The target is alpha-copaene synthase from Lamiales.

Target sequence: MKELVRYYFAEAKWRHEKHKPTTEEYIRVATMSCGYTSLIIISFLGMGNVATKEAFDWVLSQPDMVSASLIICRLTDDIVGHEFERKREHIPSSIECYTEEHNVSKRDAMYEFNNRIQGAWKDMNEGFLKPTKIPVPLLYRIFNFTRVIEVMYSKGDWYTHVGPEMQSFIKQLLIDPIPIP

Starting minibinder sequence: HLERTIRVRRDDDGNVIVRVRLGDDEMTLVLPPEMGMLAAAILNGYPPMARTIRDENGRPEVEITLDPEHH

Predicted complex (target, then binder):
């Protein structure tokens, strides 16, 4: 609950102090400040009795599957939206953090982050291995949320407009019932 | 089956504040302004019993009540 506020303050402090974080420091804070966990919780709210209190507590405990989703979402934004983030003057993206920390090219950073995304997708898929901690339909909400975010970031105007195509995609993946075998 | 009440507002910085009551439990979710459109798109997909209410400071909120047996 209050943890998200702490991550916002950390980013504001970085901007004010012009602090250059390490790559892992940046990623840890940025994955939490973008509201991904909150959006996962919101996507559970329409699942009725399937989404129990235990399920919400499980998400908030940052299990491997949730952490994987957050990594995919944050790093995808940094890779795809790198050009859009060049106008920020106070806090670099994860790409700038990595290149400065390791004295390597942006191409090297993108290669590293794509590898991390691939590893996170493997962690996501492993979350479906039985026995699961919460009902499988809720795990599909997390998986589908991650897919929605990937598509959303591929669009240049996602922050101002959710057009009909994106609304349909959100409906199919996050709102429509998930078949239960 | 927990009664679920969702209250949505924006703060002065444009963040979306979502308060969720699950029976006797309550949680507060904070989303940065750029995620507000996605949050709204998801919440608008739920069958709504939405109404505008006032918080303790007189500011408007949207309240959504979800029937846990019907979704």
């Amino acid at each position: 609950m209050k943890e998200l506020v702490r991550y916002y303050f950390a980013e504001a402090k970085w901007r004010h102090e012009k602090h250059k974080p390490t790559t892992e420091e940046y990623i840890r804070v940025a994955t939490m400040s973008c509201g991904y966990t909150s959006l996962i919780i919101i996507s559970f709210l329409g699942m009725g009795n399937v989404a129990t209190k235990e399920a919400f507590d499980w998400v908030l405990s940052q299990p491997d599957m949730v952490s994987a989703s957050l990594i995919i979402c944050r790093l995808t934004d940094d890779i795809v939206g790198h050009e859009f983030e060049r106008k920020r003057e106070h806090i670099p993206s994860s790409i700038e953090c990595y290149t400065e920390e390791h004295n390597v090219s942006k191409r090297d950073a993108m290669y590293e982050f794509n590898n991390r995304i691939q590893g996170a997708w493997k962690d996501m898929n492993e979350g479906f291995l039985k026995p699961t901690k919460i009902p499988v339909p809720l795990l599909y909400r997390i998986f589908n949320f991650t897919r929605v975010i990937e598509v959303m970031y591929s669009k240049g105007d996602w922050y101002t407009h959710v057009g009909p195509e994106m609304q349909s995609f959100i409906k199919q993946l996050l709102i429509d019932p998930i078949p239960i075998p | 089956h927990l009664e679920r009440t969702i209250r949505v507002r924006r703060d002065d910085d444009g963040n979306v504040i979502v308060r969720v009551r699950l029976g006797d439990d309550e949680m507060t979710l904070v989303l940065p302004p750029e995620m507000g459109m996605l949050a709204a798109a998801i919440l608008n997909g739920y069958p709504p019993m939405a109404r505008t209410i006032r918080d303790e400071n007189g500011r408007p909120e949207v309240e959504i009540t979800l029937d846990p047996e019907h979704h």

All structures and outcomes here are model predictions, untested by experiment.

Binder Ile6 touches target Leu45, while Leu29 meets the target's Ser38, Ile41 and Ile42, Glu34 its Trp158 and Tyr159, and Leu38 its Leu39, Met152 and Ile170. True or false: with I6D/L29F/E34L/L38I, predicted binding falls below that of the starting design?

Result: True, far below, and no reliable bound arrangement emerges. Placing a charged aspartate against target Leu45 may be costly, but no mutation is tested separately.

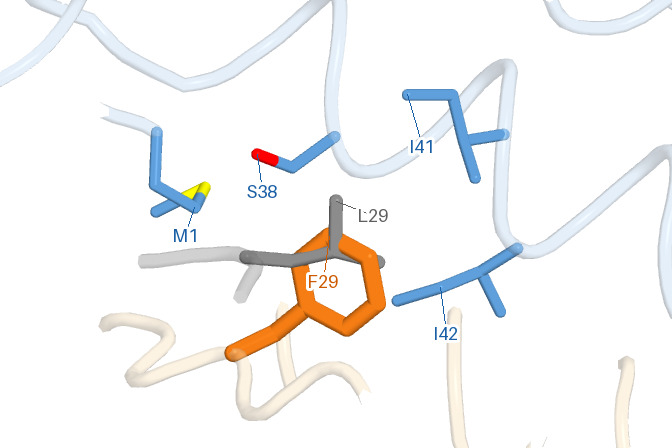
L29F near target Ser38, Ile41 and Ile42, with the old side chain gray, the new one orange and target residues blue. In every panel, a dashed line is a polar contact in that particular model; only those that persist from model to model count as bonds in the text.

Binder Val30, on the third strand, rests against target Leu4. Does V30T make this a better binder in the model?

Result: No, it predicts a far worse one that cannot be placed with confidence. Threonine is more polar than valine but similar in shape, and the contacts do not explain so large a drop.

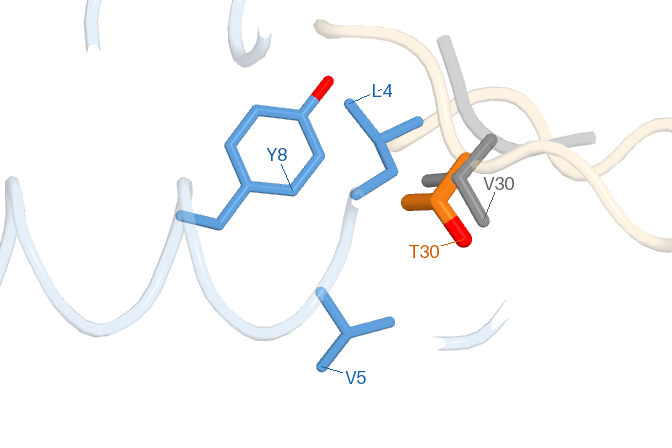
V30T laid onto the earlier design's pose, beside target Leu4, Val5 and Tyr8.

Next along the strand, binder Leu31 touches target Gly35, Ser38 and Leu39. Is L31V predicted to make the binder stickier?

Result: Yes, stickier in the model, and this design becomes the current lead. Val31 keeps only target Leu39, binder Pro32 gains target Gly35, and binder Tyr46 loses a hydrogen bond to the target's Ser43 backbone. The shorter side chain may let the adjoining loop settle closer.

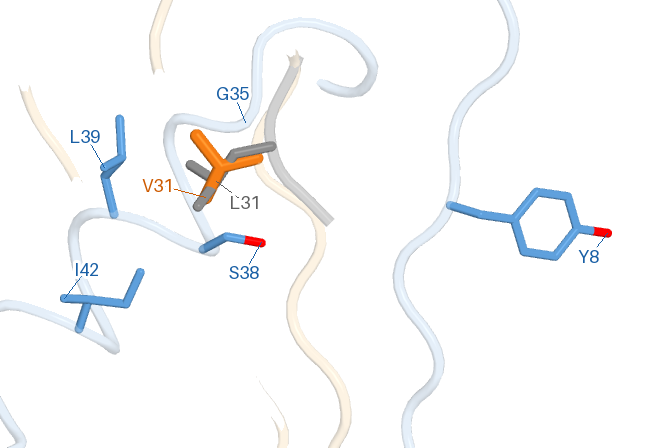
L31V among target Gly35, Ser38 and Leu39.

Binder Leu66, on the fifth strand, leans on target Leu45. Should I worry that L66I might wreck binding?

Result: No, predicted binding is about the same, and the mutation is not kept. Isoleucine only grazes target Leu45, suggesting that this particular contact contributes little.

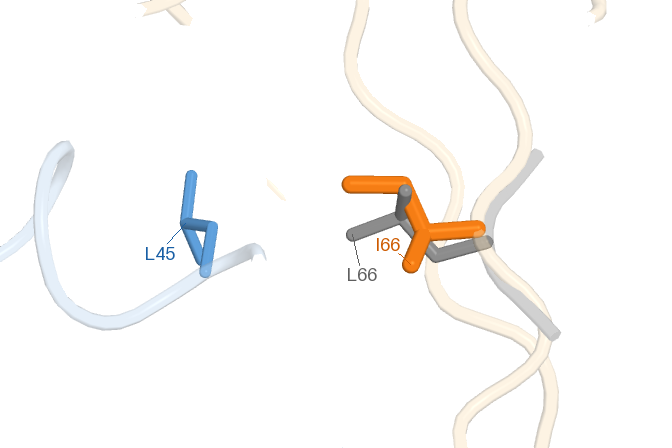
L66I beside target Leu45.

Binder Val31 touches the target's Leu39, Met35 its Leu39, Met152 and Trp158, Ile42 its Ile42 and Leu174, and Leu66 its Leu45. True or false: V31L/M35P/I42E/L66I is predicted to bind less well than the current lead?

Result: True, predicted binding is far poorer, with no dependable pose. V31L restores the starting residue and L66I is neutral alone, so suspicion falls on proline constraining the loop or glutamate entering a nonpolar patch.

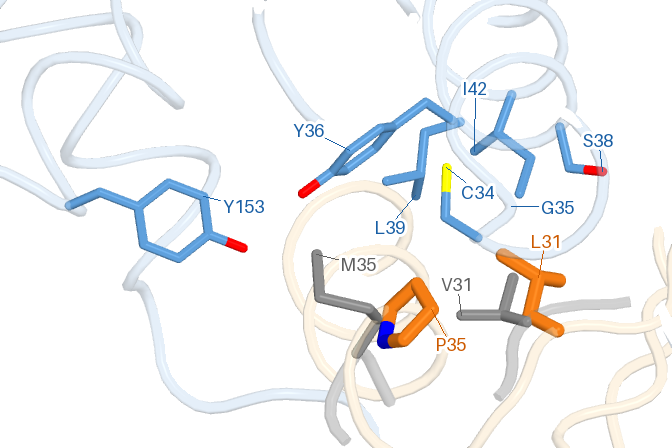
M35P and V31L near target Cys34, Tyr36, Ser38 and Leu39.

Binder Ile6 meets the target's Leu45, Leu22 its Phe56, Leu29 its Ser38 and Ile41, and Val30 its Tyr8, with a backbone hydrogen bond to target Ser38. Does I6A/L22V/L29I/V30I make a better predicted binder?

Result: No, the model finds it far worse. Ile29 adds target Met1 and Ile42, and Ile30 trades target Tyr8 for Leu4, but Ala6 and Val22 lose steady contact. Links to target Lys53 and Asn49 also go. Thinner packing across the sheet may be responsible.

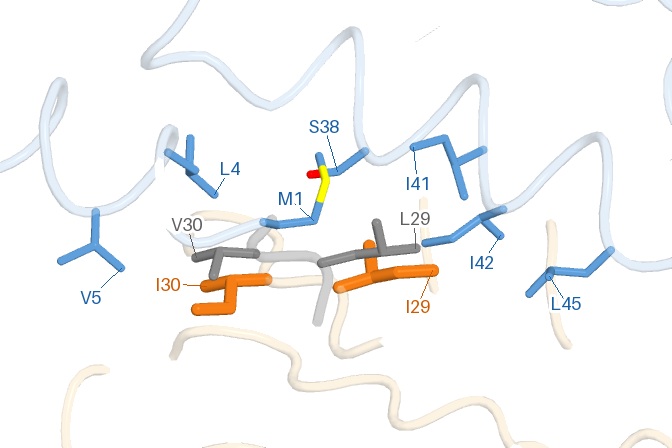
L29I and V30I near target Met1, Leu4, Ser38, Ile41 and Ile42.

The binder's terminal His71 just brushes target Gly46 and Pro177. Is H71V expected to make it stickier?

Result: No, about equally sticky in the model, so the current lead stays. Val71 meets target Met47 and binder Arg4 settles against target Ala51, but these additions seem to matter little.

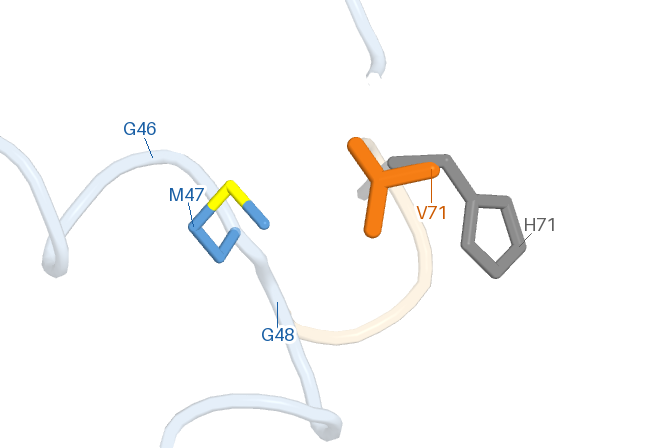
H71V beside target Gly46, Met47 and Gly48.

Binder Asp25 lies against target Lys53, while in the binder's helix Leu43 touches target Ile42 and Gly45 skims target Ile175. Should I be worried about binding with D25K/L43Y/G45S?

Result: Yes, binding is predicted to worsen greatly, and no convincing complex forms. Lysine may repel target Lys53, or the larger helix residues may crowd the interface.

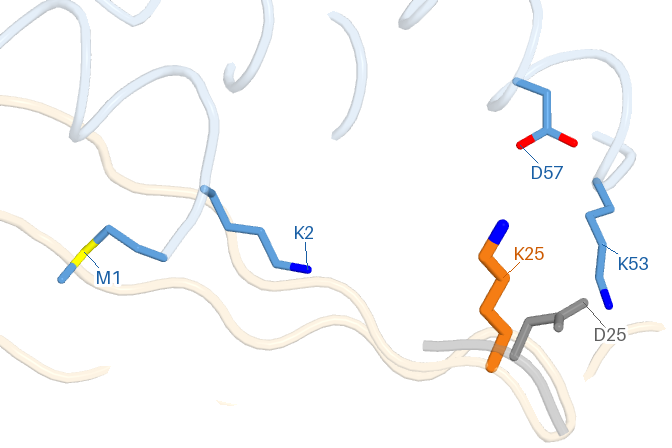
D25K near target Lys2, Lys53 and Asp57.

Binder Leu22 touches the target's Phe56, Val30 its Tyr8 and Ser38, and Met35 its Leu39, Met152 and Trp158; binder Asn57 has no steady partner. True or false: L22T/V30T/M35L/N57D weakens predicted binding?

Result: False; it is predicted to bind better, and all four mutations pass into the current lead. Leu35 fits against target Tyr36, Leu39 and Trp158. Thr30 touches target Leu4 and keeps the backbone hydrogen bond to target Ser38, while Thr22 and Asp57 make no lasting contact. Binder Arg4 moves a hydrogen bond from the backbone of target Gly48 to that of Leu45.

Leucine may suit the aromatic pocket, though its effect is not isolated. V30T, very harmful alone in the starting design, evidently depends on its context.

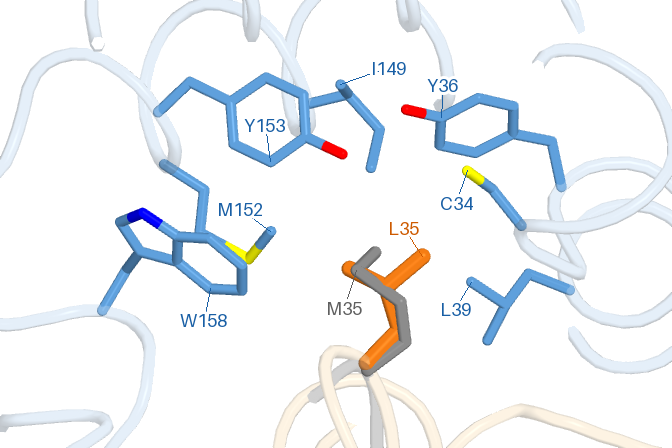
M35L among target Tyr36, Leu39, Met152 and Trp158.

Binder Met27, on the third strand, rests on target Phe56. Does M27L make a better binder in the model?

Result: No, the prediction hardly changes, and the current lead stays. Leu27 adds target Ile41, but binder Arg4 loses its hold on target Leu45, perhaps cancelling the gain.

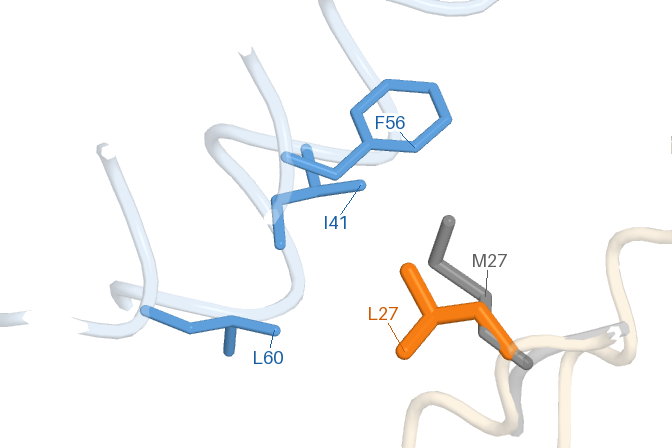
M27L beside target Ile41, Phe56 and Leu60.

From the binder's helix, Leu38 reaches target Leu39, Met152 and Ile170. Is L38Y predicted to make the binder stickier?

Result: No, far less sticky by prediction. Tyrosine additionally reaches target Ile149 and Trp158, but binder Leu35 loses that tryptophan and binder Met37 loses target His161. The bulky ring and its polar hydroxyl probably fit this nonpolar pocket badly and displace their neighbours.

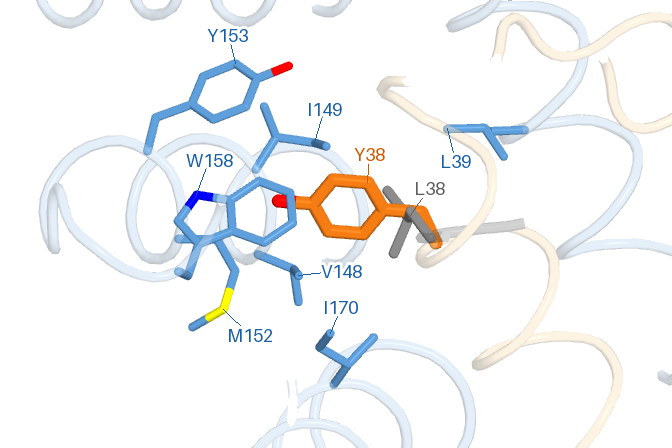
L38Y among target Leu39, Ile149, Met152, Trp158 and Ile170.

Binder Leu35 nestles against target Tyr36, Leu39 and Trp158. I'm worried L35R might wreck binding. Should I be?

Result: Yes, binding is predicted to worsen. Arginine forms hydrogen bonds to the target's Tyr36 and Cys34 backbone and a salt bridge with its Asp77, but leaves its Trp158 and approaches its positive Arg74. The polar bonds apparently cannot repay the repulsion and lost packing.

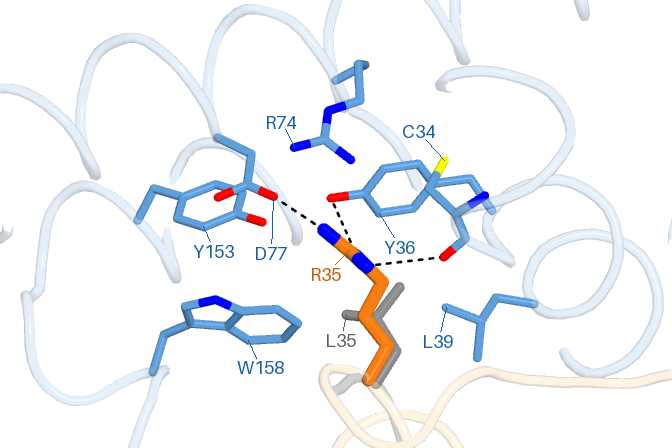
L35R near target Tyr36, Arg74, Asp77 and Trp158.

Binder Leu29 touches the target's Ser38 and Ile41, Glu34 its Trp158 and Tyr159, and Leu35 its Tyr36, Leu39 and Trp158. True or false: L29I/E34R/L35F is predicted to bind less well than the current lead?

Result: True, much less well in the model. Ile29 adds target Ile42 and Phe35 adds target Cys34, but Arg34 sits near target Arg74, and binder Thr30 and Val31 lose target Leu4 and Leu39, respectively. Repulsion and a crowded loop are both plausible causes.

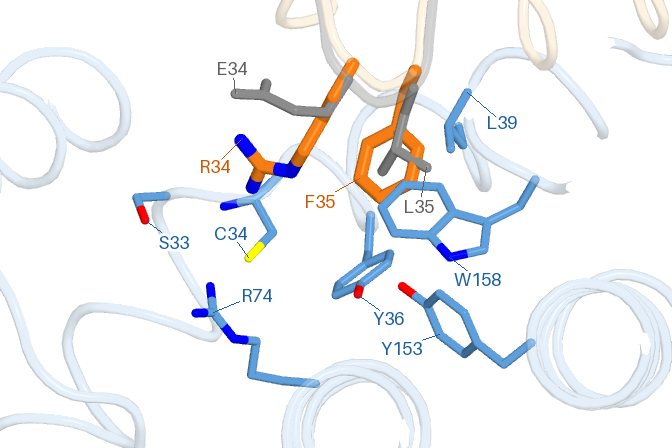
L35F and E34R near target Cys34, Tyr36, Arg74 and Trp158.

Binder Val20 contacts the target's Leu45 and Met27 its Phe56, while binder Pro47 has no regular contact. Does V20T/M27L/P47A make a better predicted binder?

Result: Yes, predicted binding improves, and this becomes the current lead. Thr20 keeps target Leu45, Leu27 adds target Ile41, and Ala47 remains without a partner. Binder Tyr46 shifts a hydrogen bond from the backbone of target Gly46 to that of Ser43, and binder Leu66 loosens from target Leu45. Since M27L alone is neutral, the gain seems to need at least one other mutation; the contacts do not show which.

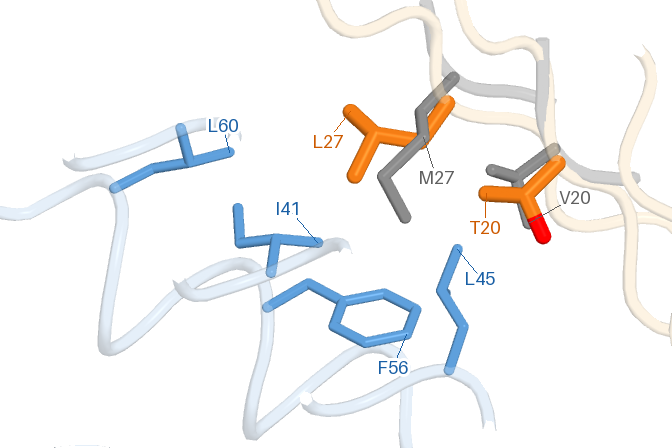
M27L and V20T near target Ile41, Leu45 and Phe56.

Binder Leu29 lies on target Ser38 and Ile41, while Ala39 grazes the target's Leu39 and Leu66 its Leu45 and Gly46. Is L29R/A39V/L66Y expected to make the binder stickier?

Result: No, it is modelled as far less sticky, with no trustworthy placement. Arginine may bury a charge beside target Ile41, and the other enlarged side chains may lack room.

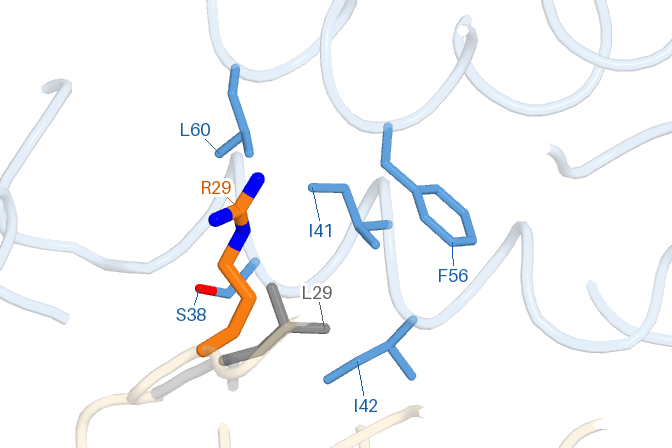
L29R laid onto the earlier design's pose, near target Ser38, Ile41 and Ile42.

Binder Ile6 meets the target's Leu45 and Val31 its Leu39; binder Thr28 brushes target Met1, and binder Leu2 has no stable contact. Should I fear for binding with L2R/I6L/T28R/V31T?

Result: Yes, predicted binding drops sharply and the pose is uncertain. A hydroxyl beside target Leu39 or altered packing at target Leu45 could contribute, as could the added positive charges.

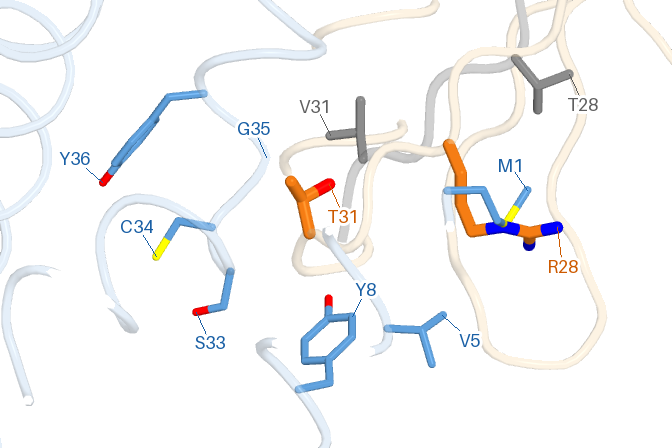
V31T and T28R laid onto the earlier design's pose, near target Met1, Tyr8 and Gly35.

Binder Glu34 sits near the target's like-charged Asp77, Leu35 touches its Tyr36, Leu39 and Trp158, and Ile42 its Ile42 and Leu174; binder Glu61 lacks steady contact. True or false: E34D/L35D/I42S/E61W lowers predicted binding?

Result: True, it is predicted to bind less well, and the pose shifts. Asp35 trades its packing for a hydrogen bond to the target's Gly35 backbone, while Asp34, Ser42 and Trp61 only skim the surface. Binder Val8 and Arg10 reach target Ile180, but this apparently cannot replace the lost hydrophobic contacts.

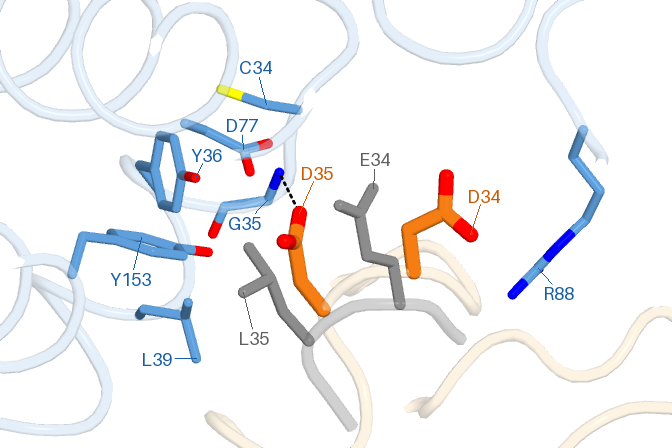
L35D and E34D near target Gly35, Tyr36, Asp77 and Arg88.

Which design comes out best overall?

It carries V20T/L22T/M27L/V30T/L31V/M35L/P47A/N57D and is predicted to bind far better than the start, with a confidently modelled interface.

Final sequence: HLERTIRVRRDDDGNVIVRTRTGDDELTLTVPPELGMLAAAILNGYAPMARTIRDEDGRPEVEITLDPEHH

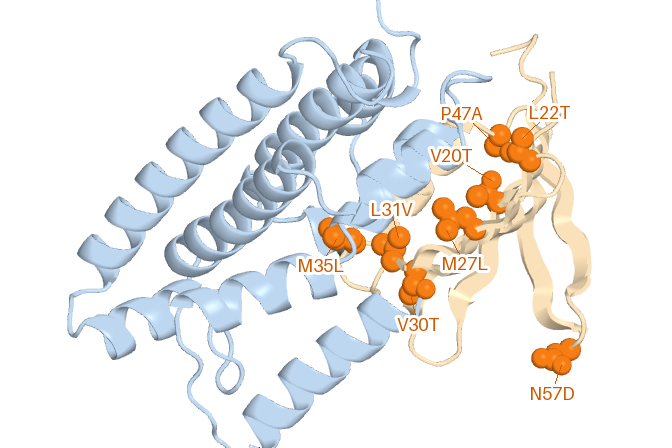
The final complex, with the target pale blue, the binder pale orange and side chains that differ from the start as orange spheres.

What does this target want from a binder?

The predictions favor a largely hydrophobic face built from moderately sized side chains. Binder Leu35 fits the target's Tyr36, Leu39 and Trp158, Leu38 its Met152 and Ile170, and Ile42 and Leu43 its Ile42. Along the binder's third strand, Leu27, Leu29 and a compact Val31 cover target Phe56, Ile41 and Leu39, while binder Ile6 covers target Leu45.

Hydrogen bonds complete the modelled interface: binder Arg4 and Tyr46 reach the target's backbone, and the backbone of binder Thr30 meets target Ser38. Threonine is accepted at binder positions 20, 22 and 30, though only shown to work in combination with other mutations.

The clearest things to avoid are tyrosine at binder position 38 and arginine at 35, both of which add interactions yet weaken predicted binding. Less certainly, the combined mutations argue against charges at positions 6, 29 and 42, proline or aspartate at 35, and positive residues facing target Lys53 or Arg74.